# Fitting a nanobody to the helices of TusC

The surface this nanobody covers on TusC, a sulfurtransferase from Gammaproteobacteria, consists mainly of two helical stretches and their adjoining loops. It mixes hydrophobic side chains with polar and charged ones.

Target: MNKPKTKKLLFLFRHAPYGSALAKEGIDAVLAASAYDQDLSVLFMDDGVFQLLKHQKPDDIEEKNIINILSAFTLYDIQSLFVCQESLAERGLRNTDIAIGINIVAHNTVSQLLSQQDHILSF

Starting nanobody: QVQLQESGGGLVQAGGSLRLSCAASGNIFSIDTMGWYRQAPGKEREFVAGISRRRTHYADSVKGRFTISRDNAKNTVYLQMNSLKPEDTAVYYCAAFDRELYYLYWGQGTQVTVSS

Folding the sequences together gives this model.
Amino acid sequence: MNKPKTKKLLFLFRHAPYGSALAKEGIDAVLAASAYDQDLSVLFMDDGVFQLLKHQKPDDIEEKNIINILSAFTLYDIQSLFVCQESLAERGLRNTDIAIGINIVAHNTVSQLLSQQDHILSF
Amino acid sequence: QVQLQESGGGLVQAGGSLRLSCAASGNIFSIDTMGWYRQAPGKEREFVAGISRRRTHYADSVKGRFTISRDNAKNTVYLQMNSLKPEDTAVYYCAAFDRELYYLYWGQGTQVTVSS
């Protein structure tokens, strides 16, 4: 009997932030899952791309939060971070409008990512 | 507030070793994970090693040469750097993540210079 040692998990963010912050429940779930030996991916698509926006004022608490969270993901060994290119384009957003350090991927890559996962958790 | 104080940097010949230390103090109750980053001149800051509870992980460029460890009694994280190469020359920064505040604390950095 062969047991898989690593599961592929994808955390899917499809909704705009309520109020001013990233979806804390989703972020907490990602960080909690990082404590286990799993293959984690994070994908922002649809209105979820709005969670990645940076603000023009550098000391805005929302911009500091997303930059800190993305930096912390590498500290937790979470490196597979993706955003849907078509979702950005449909909303008039450019690469310069979102936080850096995230892979912008086309729809066919998004479809491939989703099809490869053992579990998808949506937020 | 959390304060991070690095020490142990310096000049070392290629093939040599150094041990970096990072002592954490202040309101450390929510600190979940700590680690090390580095920044060479003209390059972006890059991840080196991280440690949570009892799990460790490393950038590919340092696997097998660097070891991260933690002394919970002293709230101190160490980076043992062996078989050093000139490309390891950088300012090394300690980082600590507060999971309740969603805030990443940084130390001031310590210079590591590896000569040929």
């Amino acid at each position: 009997m062969n047991k898989p040692k690593t599961k592929k998990l994808l955390f899917l963010f499809r909704h705009a932030p309520y109020g001013s912050a990233l979806a804390k429940e989703g972020i907490d779930a990602v960080l909690a899952a990082s404590a286990y030996d799993q293959d984690l991916s994070v994908l922002f698509m649809d209105d979820g791309v709005f969670q990645l926006l940076k603000h023009q004022k550098p000391d805005d608490i929302e911009e500091k939060n997303i930059i800190n969270i993305l930096s912390a993901f590498t500290l937790y060994d979470i490196q597979s971070l993706f955003v849907c290119q078509e979702s950005l384009a449909e909303r008039g957003l450019r690469n310069t409008d979102i936080a850096i350090g995230i892979n912008i991927v086309a729809h066919n890559t998004v479809s491939q990512l989703l099809s490869q996962q053992d579990h998808i958790l949506s937020f | 507030q959390v304060q991070l104080q690095e020490s142990g940097g310096g000049l070392v010949q290629a093939g040599g070793s150094l041990r970096l230390s990072c002592a954490a103090s202040g309101n450390i109750f929510s600190i979940d994970t700590m680690g090390w980053y580095r920044q060479a001149p003209g390059k972006e800051r890059e991840f080196v090693a991280g440690i949570s509870r009892r799990r460790t992980h490393y950038a590919d460029s340092v696997k097998g040469r660097f070891t991260i460890s933690r002394d919970n009694a002293k709230n101190t994280v160490y980076l043992q750097m062996n078989s050093l190469k000139p490309e390891d020359t950088a300012v090394y920064y300690c980082a600590a993540f507060d999971r309740e505040l969603y805030y990443l604390y940084w130390g001031q950095g310590t210079q590591v210079t590896v000569s040929s």

All structures and binding outcomes here are predictions from modeled complexes, not measurements. Numbering runs sequentially along each chain rather than by an antibody scheme. Every swap is in the binder, and each variant is compared with the parent, the best design so far.

## CDR3 and its CDR1 neighbors

Problem: What does Tyr102Gln do in CDR3?

Solution: It outperforms the start in silico and becomes the parent. Glutamine keeps the backbone hydrogen bond to target Lys24 and the packing against Lys24 and Ile27, but lets go of Asp28 and Ile69. Binder Thr33 gains a hydrogen bond to target Tyr76, so the slimmer side chain may help the interface settle.

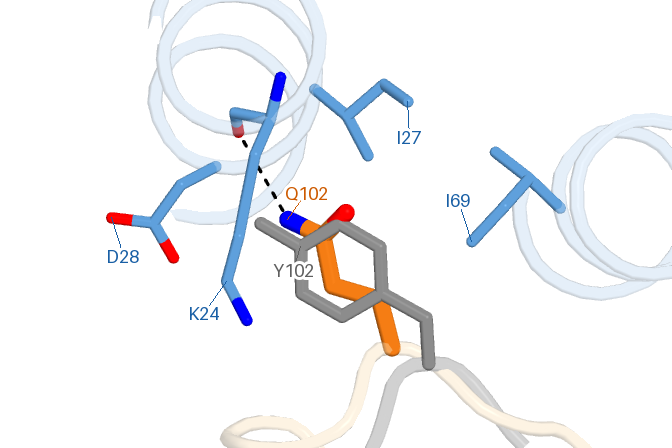
Tyr102Gln beside target Lys24, Ile27, Asp28 and Ile69, with the old side chain gray, the new one orange and target residues blue. These views use one predicted model apiece and draw its polar contacts as dashes; the discussion ignores those that don't recur across predictions.

Problem: How do Asp32Asn, Gly35Asp, Arg99His and Glu100Arg fare together?

Solution: The predicted loss is large, and no reliable binding mode emerges. In the parent, Asp32 hydrogen-bonds to target Tyr76, Arg99 forms a salt bridge with target Asp28, and Gly35 grazes target Leu75. Losing that bridge or placing charge beside leucine could hurt, but neither is isolated.

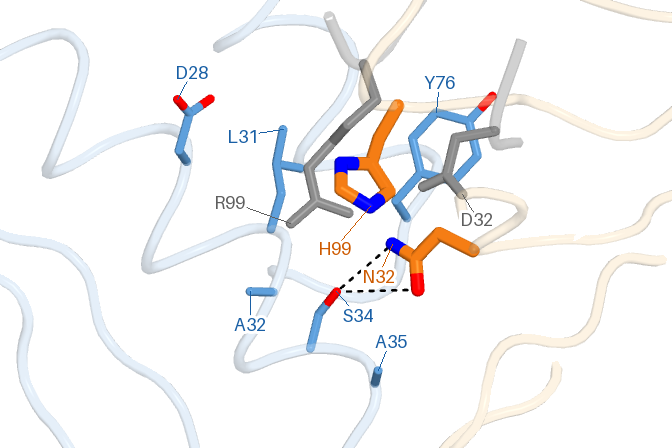
Arg99His and Asp32Asn with target Asp28, Leu31 and Tyr76.

Problem: What about Phe97Leu alone?

Solution: It is predicted to be strongly deleterious. Phenylalanine lies against target Leu31, Ile69, Ala72 and Tyr76, whereas leucine misses Ile69 and Ala72. Binder Asp32 and His57 also stop packing against Tyr76. The broad ring probably fills a hydrophobic hollow that leucine cannot span.

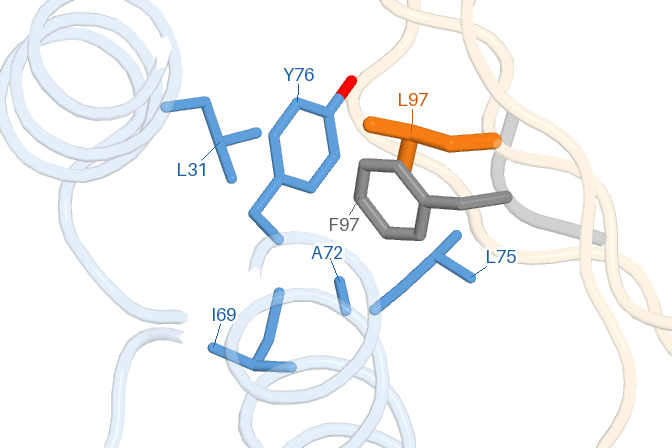
Phe97Leu among target Leu31, Ile69, Ala72 and Tyr76.

Problem: What comes of Asp32Asn, Arg99Lys and Tyr103Phe?

Solution: The variant underperforms in silico. Lysine retains the charge but loses arginine's salt bridge to target Asp28 and its packing on Leu31. Asn32 still hydrogen-bonds to target Tyr76 without packing against it, and Phe103 makes no lasting contact. These losses may outweigh a new salt bridge from binder Arg55 to target Asp37.

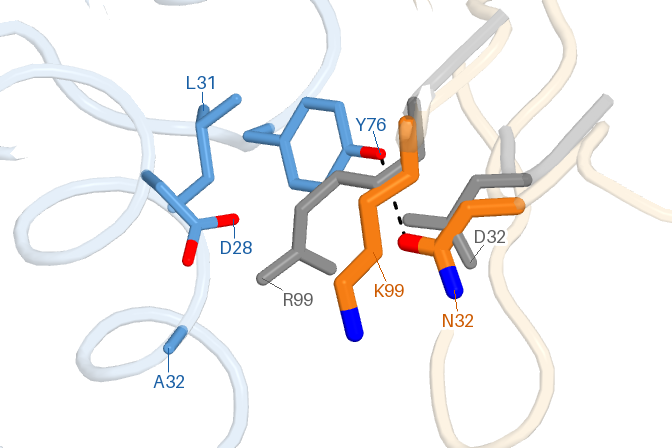
Arg99Lys and Asp32Asn near target Asp28, Leu31 and Tyr76.

Problem: And Thr33Gln, Phe97Leu, Arg99Gly and Leu101Ala?

Solution: The predicted effect is strongly negative, with no dependable pose. Phe97Leu was already costly alone. This set also removes Arg99's side chain and replaces the threonine nestled against target Leu75 and Tyr76, while Leu101 had no steady contact to lose.

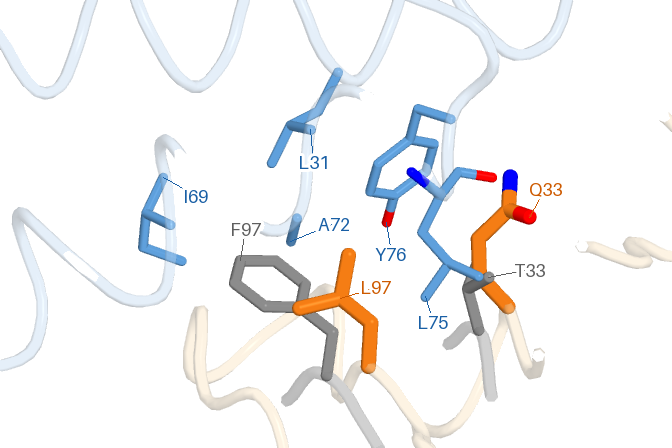
Phe97Leu and Thr33Gln with target Leu31, Ala72, Leu75 and Tyr76.

## CDR2 and the surroundings of target Tyr76

Problem: What happens with Thr33Val, Ser52Arg and His57Asn?

Solution: The trio is computed to be favorable and becomes the parent. Where serine made no steady contact, Arg52 hydrogen-bonds to target Ser34 and leans on Ala35 and Tyr76. Val33 keeps threonine's packing without its hydrogen bond. Asn57 touches less than histidine, retaining target Thr74 and Asp77. Arginine's reach is a plausible benefit, though the swaps share the credit.

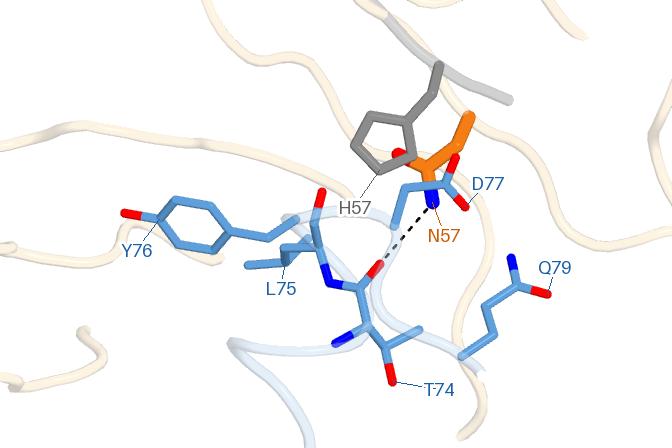
His57Asn beside target Thr74, Leu75, Tyr76 and Asp77.

## Along CDR3 and across to CDR2

Problem: Does Leu104Met change anything?

Solution: It is predicted to be neutral, so the parent stays. Leucine touches target Asn68, and flexible methionine extends to Ser71, Ala72 and Leu75 too. The wider contact brings no clear predicted gain.

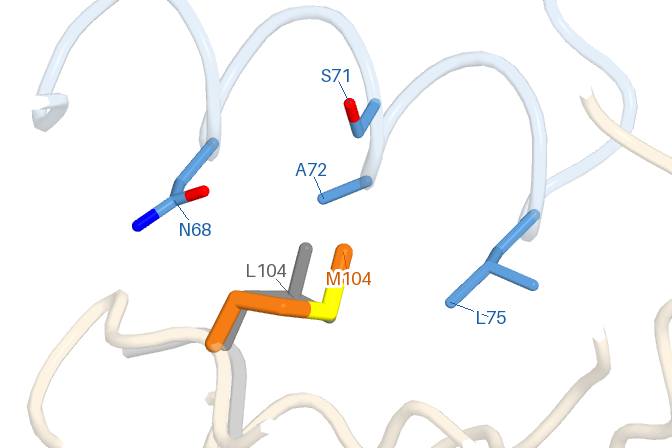
Leu104Met against target Asn68, Ser71, Ala72 and Leu75.

Problem: What does the charge reversal Glu100Arg do?

Solution: The predicted effect is negligible. Glutamate only brushes target Lys24 and arginine finds no steady partner, suggesting that charge matters little here.

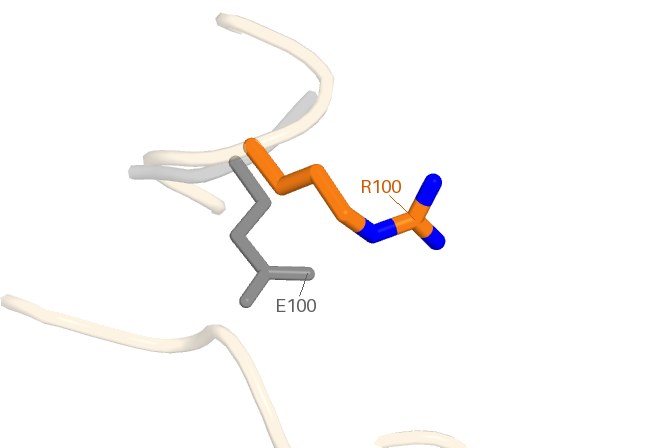
Glu100Arg, with no target residue close enough to draw.

Problem: How about Gly50Leu, Arg52Ser, Phe97Ile and Gln102Arg?

Solution: This variant underperforms severely in silico, and its placement is uncertain. It gives up the Phe97 ring and Arg52's bonds to target Ser34, adds bulk near target Leu75 and puts a positive charge by target Lys24. Any of these might contribute.

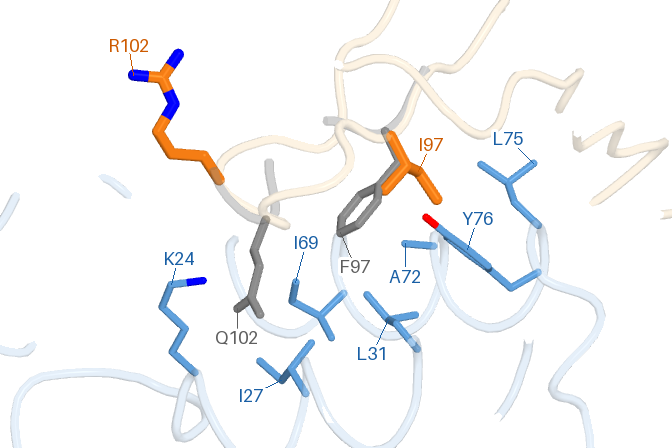
Gln102Arg and Phe97Ile laid onto the parent's pose, near target Lys24, Ile27, Leu31 and Tyr76.

Problem: What if Arg52Ser, Asn57His and Gln102Tyr restore the starting residues?

Solution: The result is a predicted loss. His57 regains target Leu75 and Tyr76, and Tyr102 reaches target Ile69. However, Ser52 loses arginine's contacts and binder Phe97 slips off target Leu31. The larger rings apparently do not compensate.

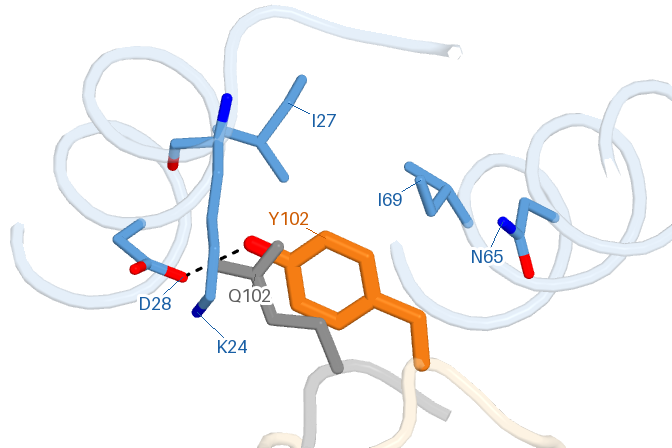
Gln102Tyr with target Lys24, Ile27, Asp28 and Ile69.

Problem: What is the effect of Gln102Gly?

Solution: It is computed to be unfavorable. Glutamine's contacts with target Lys24, Ile27 and Asp28 vanish, and glycine merely skims Asn65. Since tyrosine also trailed glutamine, a medium-sized polar side chain seems to suit this spot.

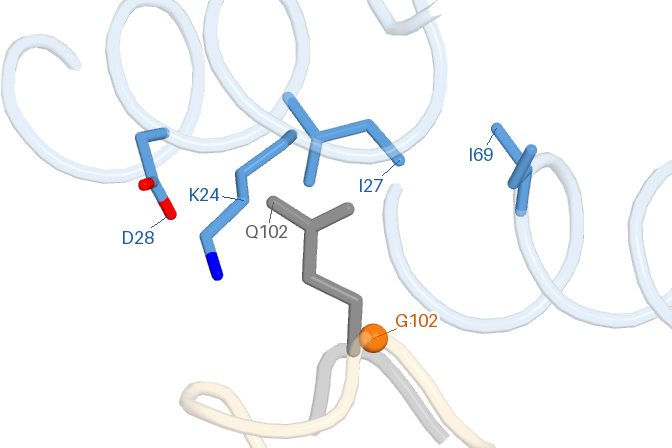
Gln102Gly near target Lys24, Ile27 and Asp28.

Problem: And Arg53Gly in CDR2?

Solution: The prediction is essentially unchanged, and the parent stays. Neither residue holds a steady contact with TusC, which probably explains the tolerance.

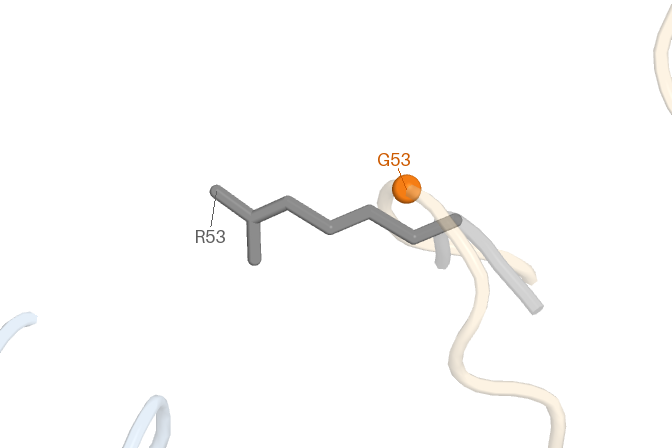
Arg53Gly, with no target residue within drawing range.

## CDR1 and the helix carrying target Leu75

Problem: How do Asp32Tyr, Val33Ile, Phe97Tyr and Leu104Lys fare?

Solution: A large loss is predicted, with no trustworthy complex to inspect. The set enlarges residues packed against target Tyr76, adds a hydroxyl to the ring in the hydrophobic hollow and brings charge toward target Asn68. Crowding or buried polarity could be responsible.

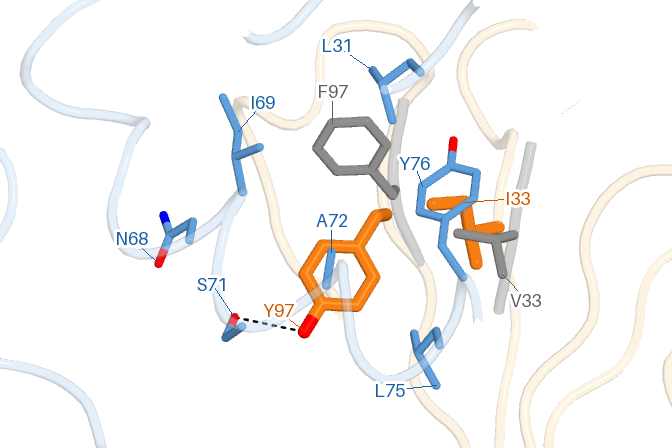
Phe97Tyr and Val33Ile near target Leu31, Ala72, Leu75 and Tyr76.

Problem: What about Phe29Ser, Glu100Arg and Leu104Met?

Solution: Together they are predicted to be neutral and are not kept. Ser29 and Arg100 have no steady target contact, while Met104 again stretches from target Asn68 to Leu75.

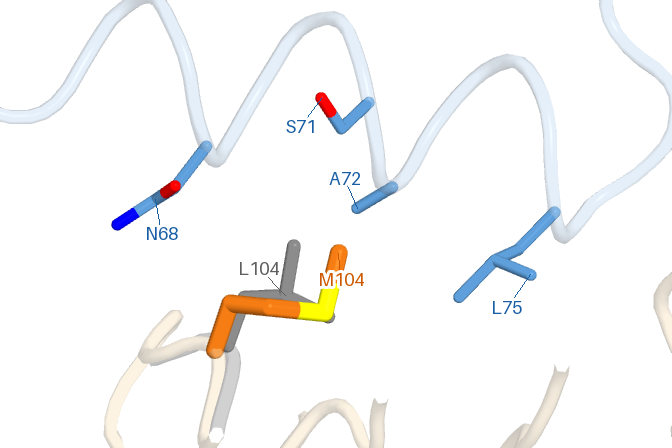
Leu104Met alongside target Asn68, Ser71, Ala72 and Leu75.

Problem: What follows from Ser30Gly, Val33Ala, Arg53Gly and Leu104Met?

Solution: The combination is predicted to be beneficial and becomes the parent. Ala33 still packs against target Leu75 and Tyr76, Met104 spreads along that helix, and neither glycine makes steady contact. Binder Arg52 gains a hydrogen bond to target Tyr76's backbone. Arg53Gly and Leu104Met were each neutral alone, so the gain may come from the smaller CDR1 residues or from the swaps acting together.

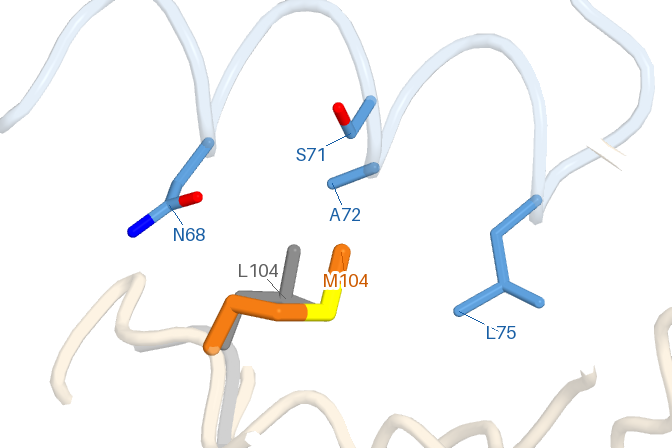
Leu104Met facing target Asn68, Ser71, Ala72 and Leu75.

Problem: What does Gly35Ile do?

Solution: It is computed to be highly unfavorable. Glycine hardly touches target Leu75, whereas isoleucine packs against both Ala72 and Leu75. But binder Ala33 loses its hold on target Leu75 and Tyr76, suggesting that the added bulk wedges the surfaces apart.

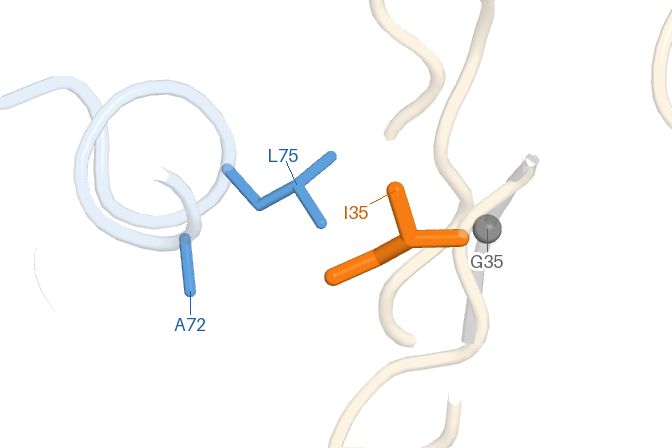
Gly35Ile by target Ala72 and Leu75, with the old binder laid onto the new pose.

## The whole interface

The best design carries Ser30Gly, Thr33Ala, Ser52Arg, Arg53Gly, His57Asn, Tyr102Gln and Leu104Met. It far outperforms the start in silico, with a confidently modeled interface.

Final nanobody: QVQLQESGGGLVQAGGSLRLSCAASGNIFGIDAMGWYRQAPGKEREFVAGIRGRRTNYADSVKGRFTISRDNAKNTVYLQMNSLKPEDTAVYYCAAFDRELQYMYWGQGTQVTVSS

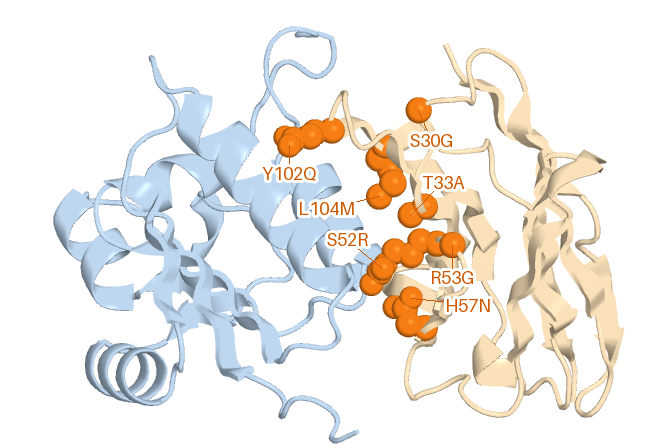
The final complex, with TusC pale blue, the binder pale orange and side chains that differ from the start as orange spheres.

The predictions favor phenylalanine at binder position 97, against target Leu31, Ile69, Ala72 and Tyr76. They also favor small residues at 33 and 35 facing target Leu75, where framework Phe47 packs too, and a medium-sized polar glutamine at 102 beside target Lys24 and Ile27.

With less direct evidence, they support long arginines at 52 and 99, reaching target Ser34 and Leu31 respectively, and compact polar residues at 32 and 57, hydrogen-bonding to target Tyr76 and the Thr74 backbone. Position 104 accepts leucine or methionine, and positions 53 and 100 appear tolerant.

The models argue against shrinking the ring at 97, stripping the side chain from 102 or adding bulk at 35, even when that bulk makes new contacts.